The target was a YhcH/YjgK/YiaL family protein from Eubacteriales.

Target sequence: MIFASTKAVACPYKYPEAIQKALDWLKDKDLASMEVGTYEIEGRDIYAMVQEVTTQPFEKRRAEKHELYLDIQYIVSGVERMGYVPYTGSEEILENPEGKDACFYTNLENEAFVDVTSGAYCIFFSNDIHRPCIAAGEPAAVKKVVLKVKEALL

Starting binder sequence: MFVDPDVPAEVAKRIVNAISNDNGYDVKGFEIYKSTDSKSDKYYVEVAQDYYVVIIEDGVHVREVEEL

Predicted structure:
Amino acid sequence: MIFASTKAVACPYKYPEAIQKALDWLKDKDLASMEVGTYEIEGRDIYAMVQEVTTQPFEKRRAEKHELYLDIQYIVSGVERMGYVPYTGSEEILENPEGKDACFYTNLENEAFVDVTSGAYCIFFSNDIHRPCIAAGEPAAVKKVVLKVKEALL
Amino acid sequence: MFVDPDVPAEVAKRIVNAISNDNGYDVKGFEIYKSTDSKSDKYYVEVAQDYYVVIIEDGVHVREVEEL
């Protein structure tokens, strides 16, 4: 799990090229006015989902993990709380949709939280259980981009 | 909108209409996947941060929409 910001000073380490390509797609765009939808960056190997969501109380949000893709969850406007815990392999499965790159978990222990603001993002790898779209206070509108990067490209 | 190649176009249309009607407005940003569970005509739908299970009857009729 990485928690970072595009507004921070230059990063002292280099991301893998596929991750940097996805982050570079965010540049030189009016993301606030961009239409909700799916945008291909490198076919289905690297793509962006532009989303408008309303944050919800923690108890209404599910924790999830992916296997084929990592997530870069970038906040355009608003504040979104995201939960995180490392996958150990012993967590209780709530739902495992066969044919969708998502597994849902319940009864997590030692979950950590970050409040993600405009220009900030989290990178959740295939071993990161994450809970997006949590209200940092009252439910509020968030504009966001979820970048999907196929982990085989790393 | 992304639609898994294994999802027939008519089924995708009916899923979009069913979820839009259930929400009471035109929902955008669908991603539709066919379940690999061979026991049912089941589909998984992602719309922003929301997930749905949709069950199709007789190959085309939306029998059930359940939010996960």
């Amino acid at each position: 799990m990485i928690f970072a910001s595009t507004k921070a000073v230059a990063c002292p380490y280099k991301y893998p090229e596929a991750i940097q390509k996805a982050l570079d797609w965010l540049k030189d765009k009016d993301l606030a006015s961009m239409e909700v939808g799916t945008y291909e960056i490198e076919g289905r190997d690297i793509y962006a989902m532009v989303q408008e969501v309303t944050t919800q109380p923690f108890e209404k949000r599910r924790a999830e993990k992916h296997e084929l893709y990592l997530d870069i969850q970038y906040i355009v406007s608003g504040v979104e709380r995201m939960g995180y815990v490392p996958y150990t392999g012993s967590e209780e499965i709530l739902e495992n949709p066969e044919g969708k790159d998502a597994c849902f978990y319940t009864n997590l222990e030692n979950e950590a939280f970050v409040d993600v603001t405009s220009g900030a993002y989290c990178i959740f790898f295939s071993n990161d259980i994450h809970r997006p779209c949590i209200a940092a206070g009252e439910p509020a509108a968030v504009k966001k981009v979820v970048l999907k990067v196929k982990e085989a490209l790393l | 909108m992304f639609v898994d190649p294994d999802v027939p176009a008519e089924v995708a249309k009916r899923i979009v209409n069913a979820i839009s009607n259930d929400n009471g407005y035109d929902v955008k940003g669908f991603e539709i996947y066919k379940s690999t569970d061979s026991k049912s005509d089941k589909y998984y739908v992602e719309v922003a941060q929301d997930y749905y299970v949709v069950i199709i009857e007789d190959g085309v009729h939306v029998r059930e929409v359940e939010e996960l």

Every judgement of binding here came from a predicted interface score, and the structures too were computed rather than measured.

The first step put glycine in place of the binder's Gln49, a loop residue that hydrogen-bonded to target Gln51, lay against Val53, Pro132 and Cys133, and bonded through its backbone to Arg61. The variant was far inferior by the score, so the starting design remained the parent, the best design so far. No reliable binding pose emerged. Glycine probably emptied a well-filled site and loosened the loop.

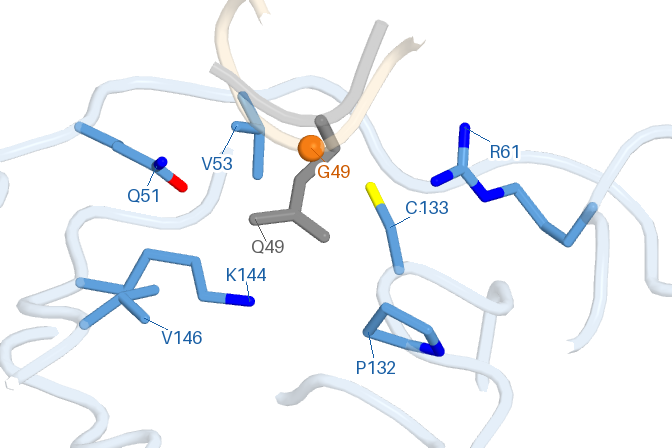
Glycine in place of binder Gln49, with the old side chain gray, the new residue orange, and target residues including Gln51, Val53 and Arg61 blue. Throughout, dashed lines are the polar contacts of just the one model drawn; the discussion ignores those that don't recur across predictions.

Next came serine in place of Phe2, whose ring rested on target Arg44. The modelled interaction became much weaker, and the replacement was dropped. The binder could not be placed with confidence. An aromatic ring can lie flat against an arginine, and serine was presumably too small to supply that surface.

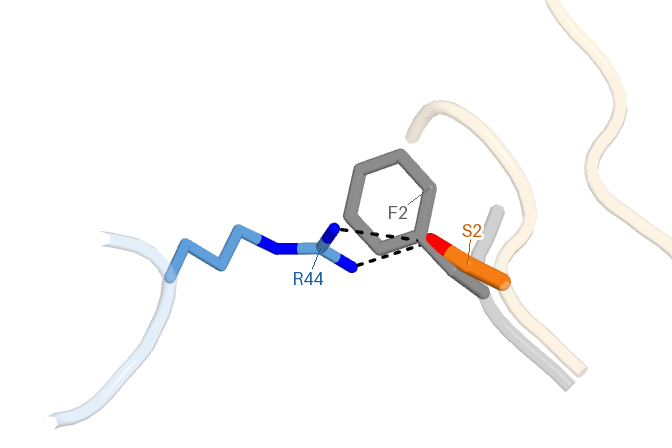
Serine in place of binder Phe2, beside target Arg44.

The third step tried arginine in place of Glu66, a fourth-strand residue with no lasting target contact. This design was expected to be a much stronger binder and became the parent. Arg66 formed a salt bridge with target Glu95, so the charge reversal likely turned a repulsion into an attraction. Elsewhere, binder Asp26 met target Val36 and binder Lys28 paired with target Glu35, while binder Ala48 left target Gln51.

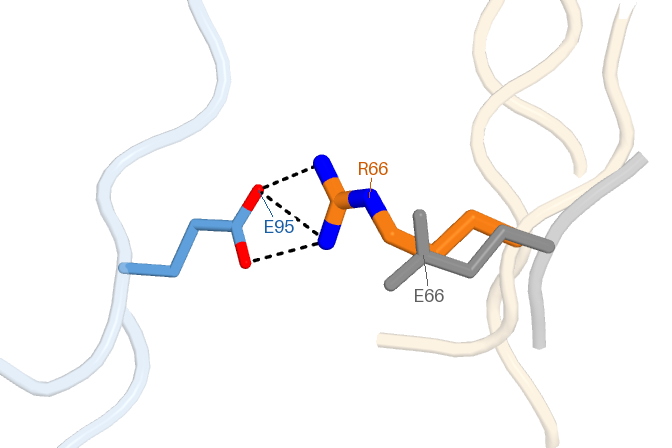
Arginine in place of binder Glu66, beside target Glu95.

Arginine was then tried in place of Ser35, a loop residue hydrogen-bonded to the backbone of target Glu98. By the score the result was far inferior, and serine stayed. No dependable pose was found. A short hydroxyl side chain can tuck close to a backbone, where arginine may not have fitted.

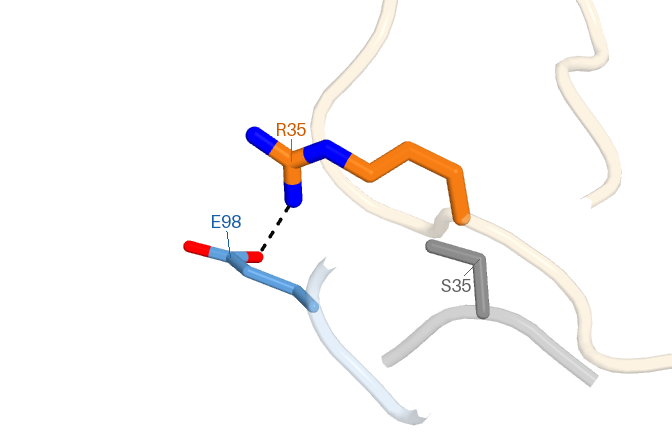
Arginine in place of binder Ser35, near target Glu98.

Step five combined isoleucine in place of that same Ser35 with methionine in place of Leu68, the terminal residue lying against target Glu95 and Phe104. A much weaker binder was predicted, and neither replacement was kept. The pose was uncertain. Losing the serine's hydrogen bond again was a plausible cause, though methionine could have contributed.

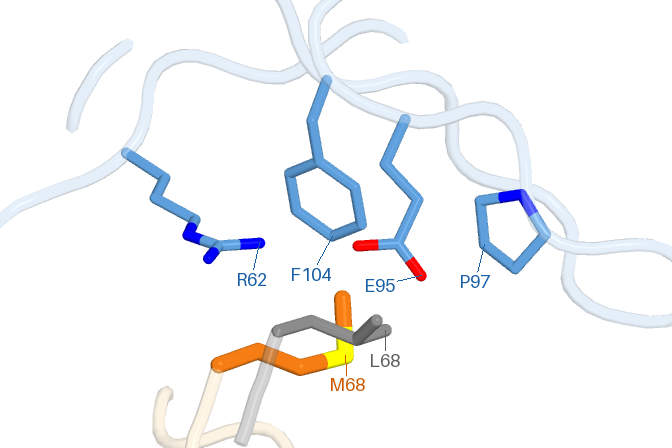
Methionine in place of binder Leu68, near target Arg62, Glu95, Pro97 and Phe104.

The sixth step changed two loop positions, with arginine in place of Lys28, which made a salt bridge to target Glu35, and glutamate in place of Asp37, which only grazed target Glu98. The modelled interaction grew stronger, and both passed into the new parent. Arg28 kept the bridge, Glu37 settled against target Glu98 despite their like charges, and binder Tyr44 lost its contact with that glutamate. These contacts did not clearly explain the gain, and neither replacement was tested alone.

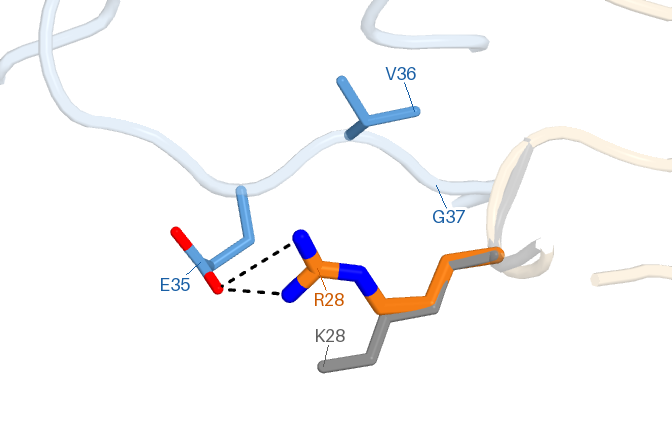
Arginine in place of binder Lys28, near target Glu35, Val36 and Gly37.

Three replacements followed together: lysine in place of Glu31, arginine in place of Thr36 and leucine in place of Gln49. On the first strand, Glu31 had hydrogen-bonded to target Thr38, paired with Arg44 and touched Met49. Binder Thr36 had bonded to the backbone of target Glu98 and Gly99, and Gln49 had filled the site around target Gln51. The combination was far inferior by the score and was discarded. It gave no trustworthy pose. Lysine facing target Arg44 might have been repelled, and leucine lacked glutamine's hydrogen-bonding amide, but the blame could not be divided.

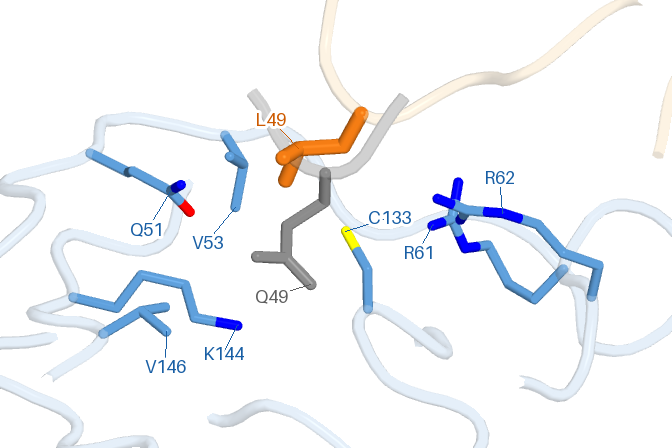
Leucine in place of binder Gln49, near target Gln51, Val53, Cys133 and Lys144.

Step eight put arginine in place of Lys34, phenylalanine in place of Tyr44 and leucine in place of Glu46. Lys34 had only brushed target Glu98 and Gly99. On the second strand, Tyr44 had leaned on target Pro97 and Lys100, while Glu46 had touched target Met49 and formed a salt bridge with Lys100. The modelled interaction weakened sharply, leaving the parent unchanged. With no settled pose to inspect, the loss of that bridge was only one possible explanation.

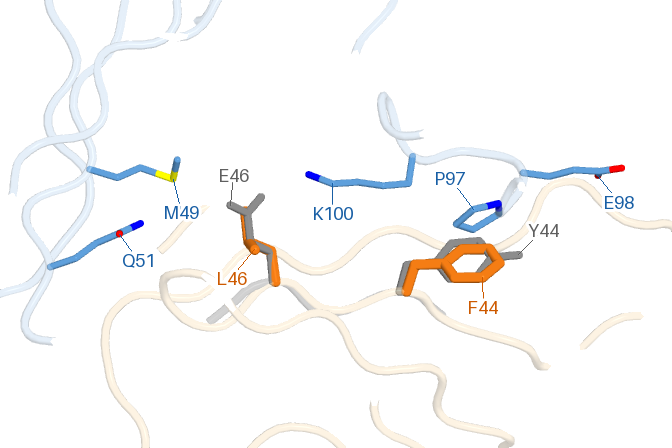
Phenylalanine and leucine in place of binder Tyr44 and Glu46, near target Met49, Pro97 and Lys100.

The ninth step placed tyrosine alone in place of Thr36, the loop residue holding the backbone of target Glu98 and Gly99. Expected to be a far weaker binder, it was set aside. Tyr36 made no persistent contact. Binder Met1, Ser35 and Tyr44 picked up hydrogen bonds, but binder Asp26 and Arg28 lost packing, and Glu31 lost its bond to target Thr38. The bulky ring apparently disrupted the close backbone pairing and shifted the wider interface.

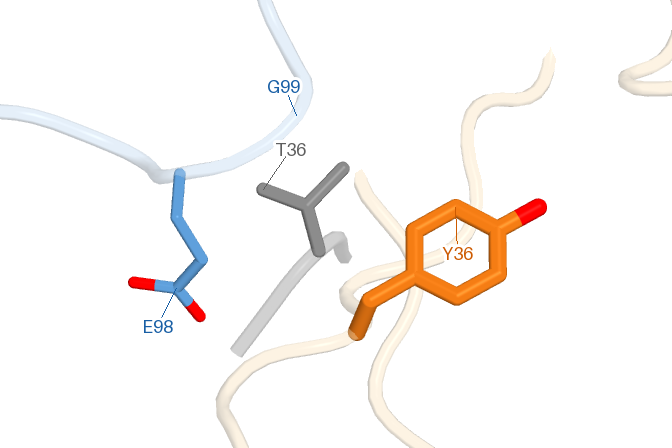
Tyrosine in place of binder Thr36, near target Glu98 and Gly99.

Aspartate in place of Phe2 was next paired with glutamine in place of Arg28, altering the partners of target Arg44 and Glu35 respectively. This variant proved far inferior by the score and was not retained. No convincing pose appeared. Aspartate could in principle pair with arginine, so the result hinted that charge was no substitute for the ring, although two things had changed.

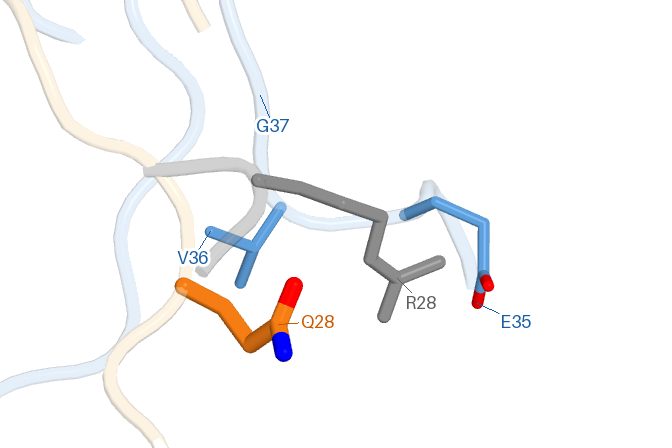
Glutamine in place of binder Arg28, laid onto the parent's pose near target Glu35, Val36 and Gly37.

Step eleven put lysine back in place of Arg28, opposite target Glu35, and tryptophan in place of Tyr51, a third-strand residue that hydrogen-bonded to target Glu64 and nestled among Glu64, Lys100 and Phe104. The modelled interaction became far weaker, so the parent stood. Lys28 kept the salt bridge, and Trp51 kept the hydrogen bond while trading packing against target Glu64 for Ala102. Around target Lys100, binder Tyr33 gained a hydrogen bond and Glu46 lost packing. The larger ring may have fitted poorly, but such modest shifts did not explain so large a loss.

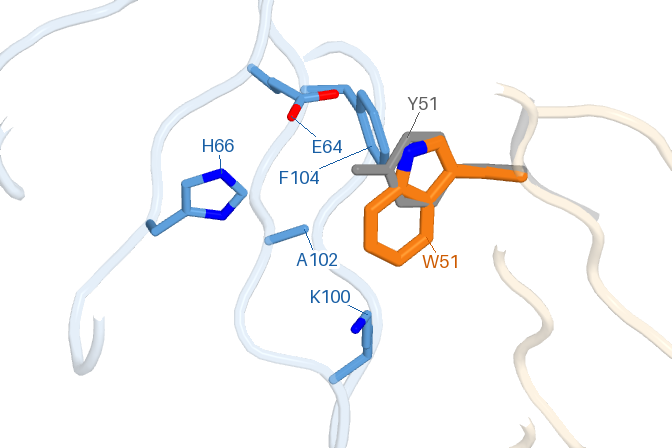
Tryptophan in place of binder Tyr51, near target Glu64, Lys100, Ala102 and Phe104.

The twelfth step brought tyrosine in place of Phe2, tyrosine in place of Arg28 and aspartate in place of Ser35, residues that had engaged target Arg44, Glu35 and Glu98 respectively. The design was inferior by the score and went no further. Tyr2 still lay on target Arg44, whereas Tyr28 merely skimmed target Val36 to Thr38. Asp35 touched target Glu98 without the serine's hydrogen bond, and binder Thr36 lost its backbone bond there. Disturbance of this loop was a likely contributor, though not isolated.

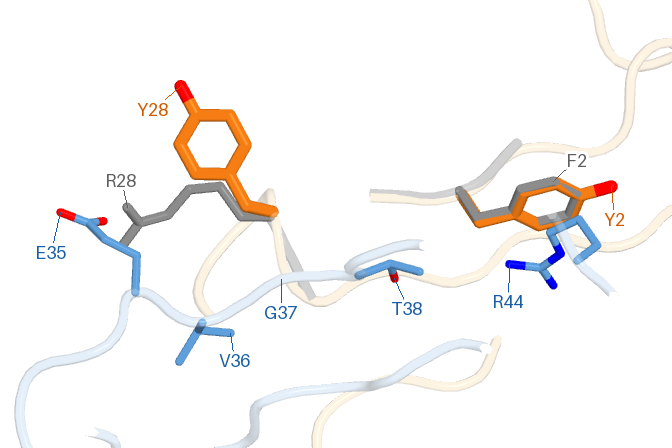
Tyrosines in place of binder Arg28 and Phe2, near target Glu35, Val36, Thr38 and Arg44.

Then came lysine in place of Tyr44, tryptophan in place of Glu46 and methionine in place of Tyr51. All three old residues had flanked target Lys100, with Glu46 supplying the opposite charge. The variant was expected to bind much more weakly and was rejected. Its position on the target was unresolved. Removing an acid and two tyrosines while adding a positive charge probably made this face a poor host for the target's lysine.

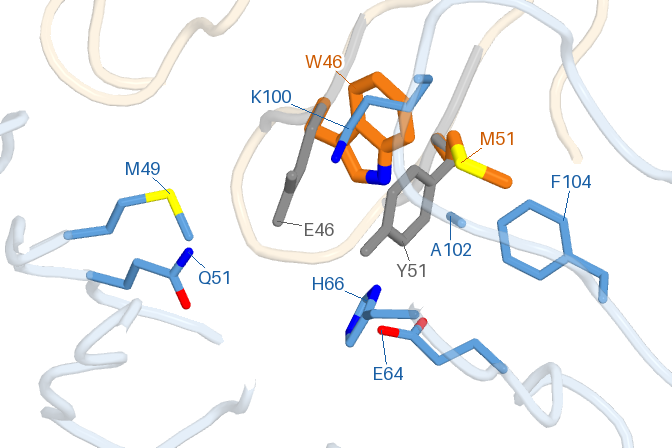
Methionine and tryptophan in place of binder Tyr51 and Glu46, laid onto the parent's pose near target Met49, Glu64, Lys100 and Phe104.

Step fourteen tested alanine in place of Arg28, the salt-bridge partner of target Glu35. The modelled interaction stayed about the same, and the parent kept its arginine. Ala28 made only glancing contact with target Val36, Gly37 and Thr38. The bridge therefore seemed dispensable, as can happen when water competes well for both charges.

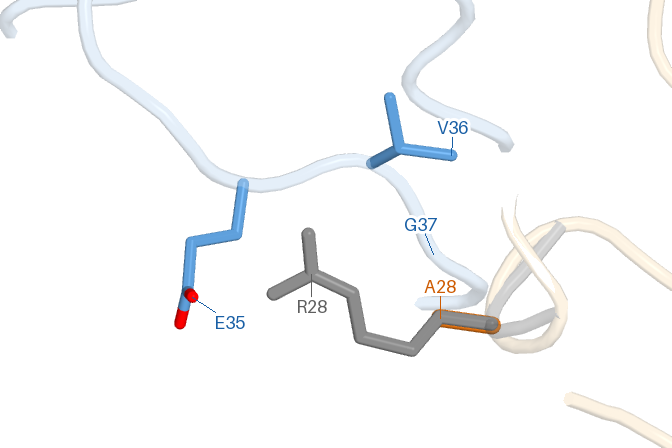
Alanine in place of binder Arg28, near target Glu35, Val36 and Gly37.

The next step used tryptophan in place of Phe2, which lay on target Arg44, and phenylalanine in place of Tyr44, which lay on target Pro97 and Lys100. A weaker binder was expected, and the pair was dropped. Trp2 additionally reached target Thr38, Phe44 reached target Glu98, and the backbone of binder Ala48 bonded to target Gln51. Binder Asp26 and Arg28, however, lost packing. The contacts offered no clear reason for the decline.

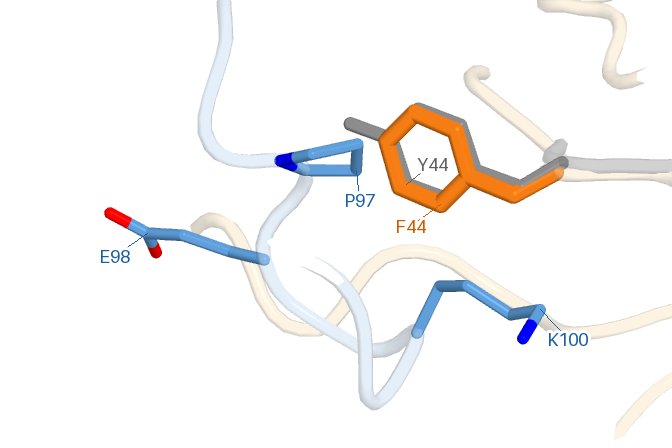
Phenylalanine in place of binder Tyr44, near target Pro97, Glu98 and Lys100.

Tryptophan in place of Phe2, against target Arg44, was tried again, now with glutamate in place of Asp6 in a loop and phenylalanine in place of Ile19 in the helix. Neither of those two residues had made steady target contact. The design was superior by the score, and all three replacements were kept. Trp2 covered target Thr38 and Arg44, while Glu6 and Phe19 made no lasting contact. Binder Leu68 gained a backbone hydrogen bond to target Arg62 and contact with Pro97, and binder Gln49 left target Val53. The broader ring may have helped, but it had also appeared in an inferior design, so indirect effects of its companions remained possible.

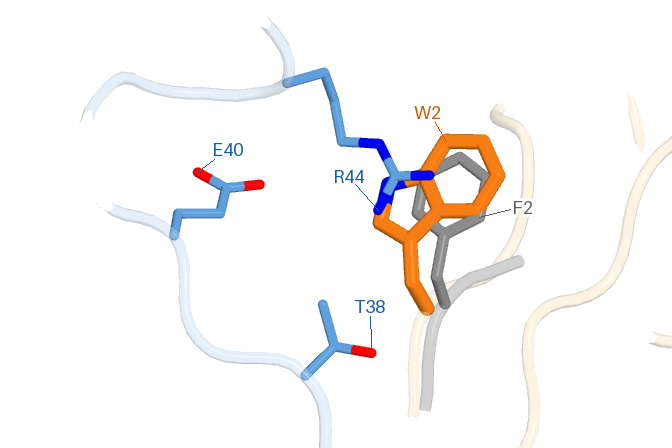
Tryptophan in place of binder Phe2, near target Thr38, Glu40 and Arg44.

That design was the best overall, far superior to the start by the score and with a confidently predicted interface. It carried Trp2, Glu6, Phe19, Arg28, Glu37 and Arg66.

Final binder sequence: MWVDPEVPAEVAKRIVNAFSNDNGYDVRGFEIYKSTESKSDKYYVEVAQDYYVVIIEDGVHVREVREL

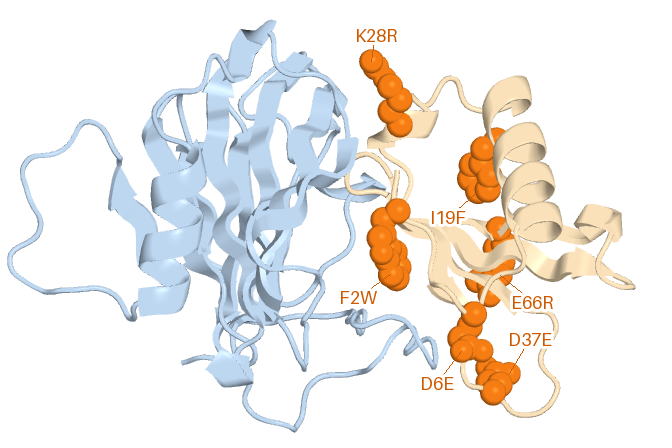
The whole final complex, with the target pale blue, the binder pale orange and the side chains that differ from the start as orange spheres.

The predictions favored a positive side chain at binder position 66 facing target Glu95, the only gain traced to a single replacement. They also favored phenylalanine or tryptophan at position 2 against target Arg44, glutamine at 49 beside target Gln51, and the small, polar Ser35 and Thr36 along the backbone of target Glu98 and Gly99. Less directly, since these changed only in combinations, they supported keeping binder Glu31 opposite target Arg44 and binder Tyr44, Glu46 and Tyr51 around target Lys100, with Tyr51 also bonding to target Glu64. The salt bridge from binder Asp50 to target Arg61 persisted but went untested, while position 28 tolerated alanine. The predictions disfavored shrinking positions 2 or 49, putting bulky residues at 35 or 36, and combinations that removed the acids facing the target's Arg44 and Lys100.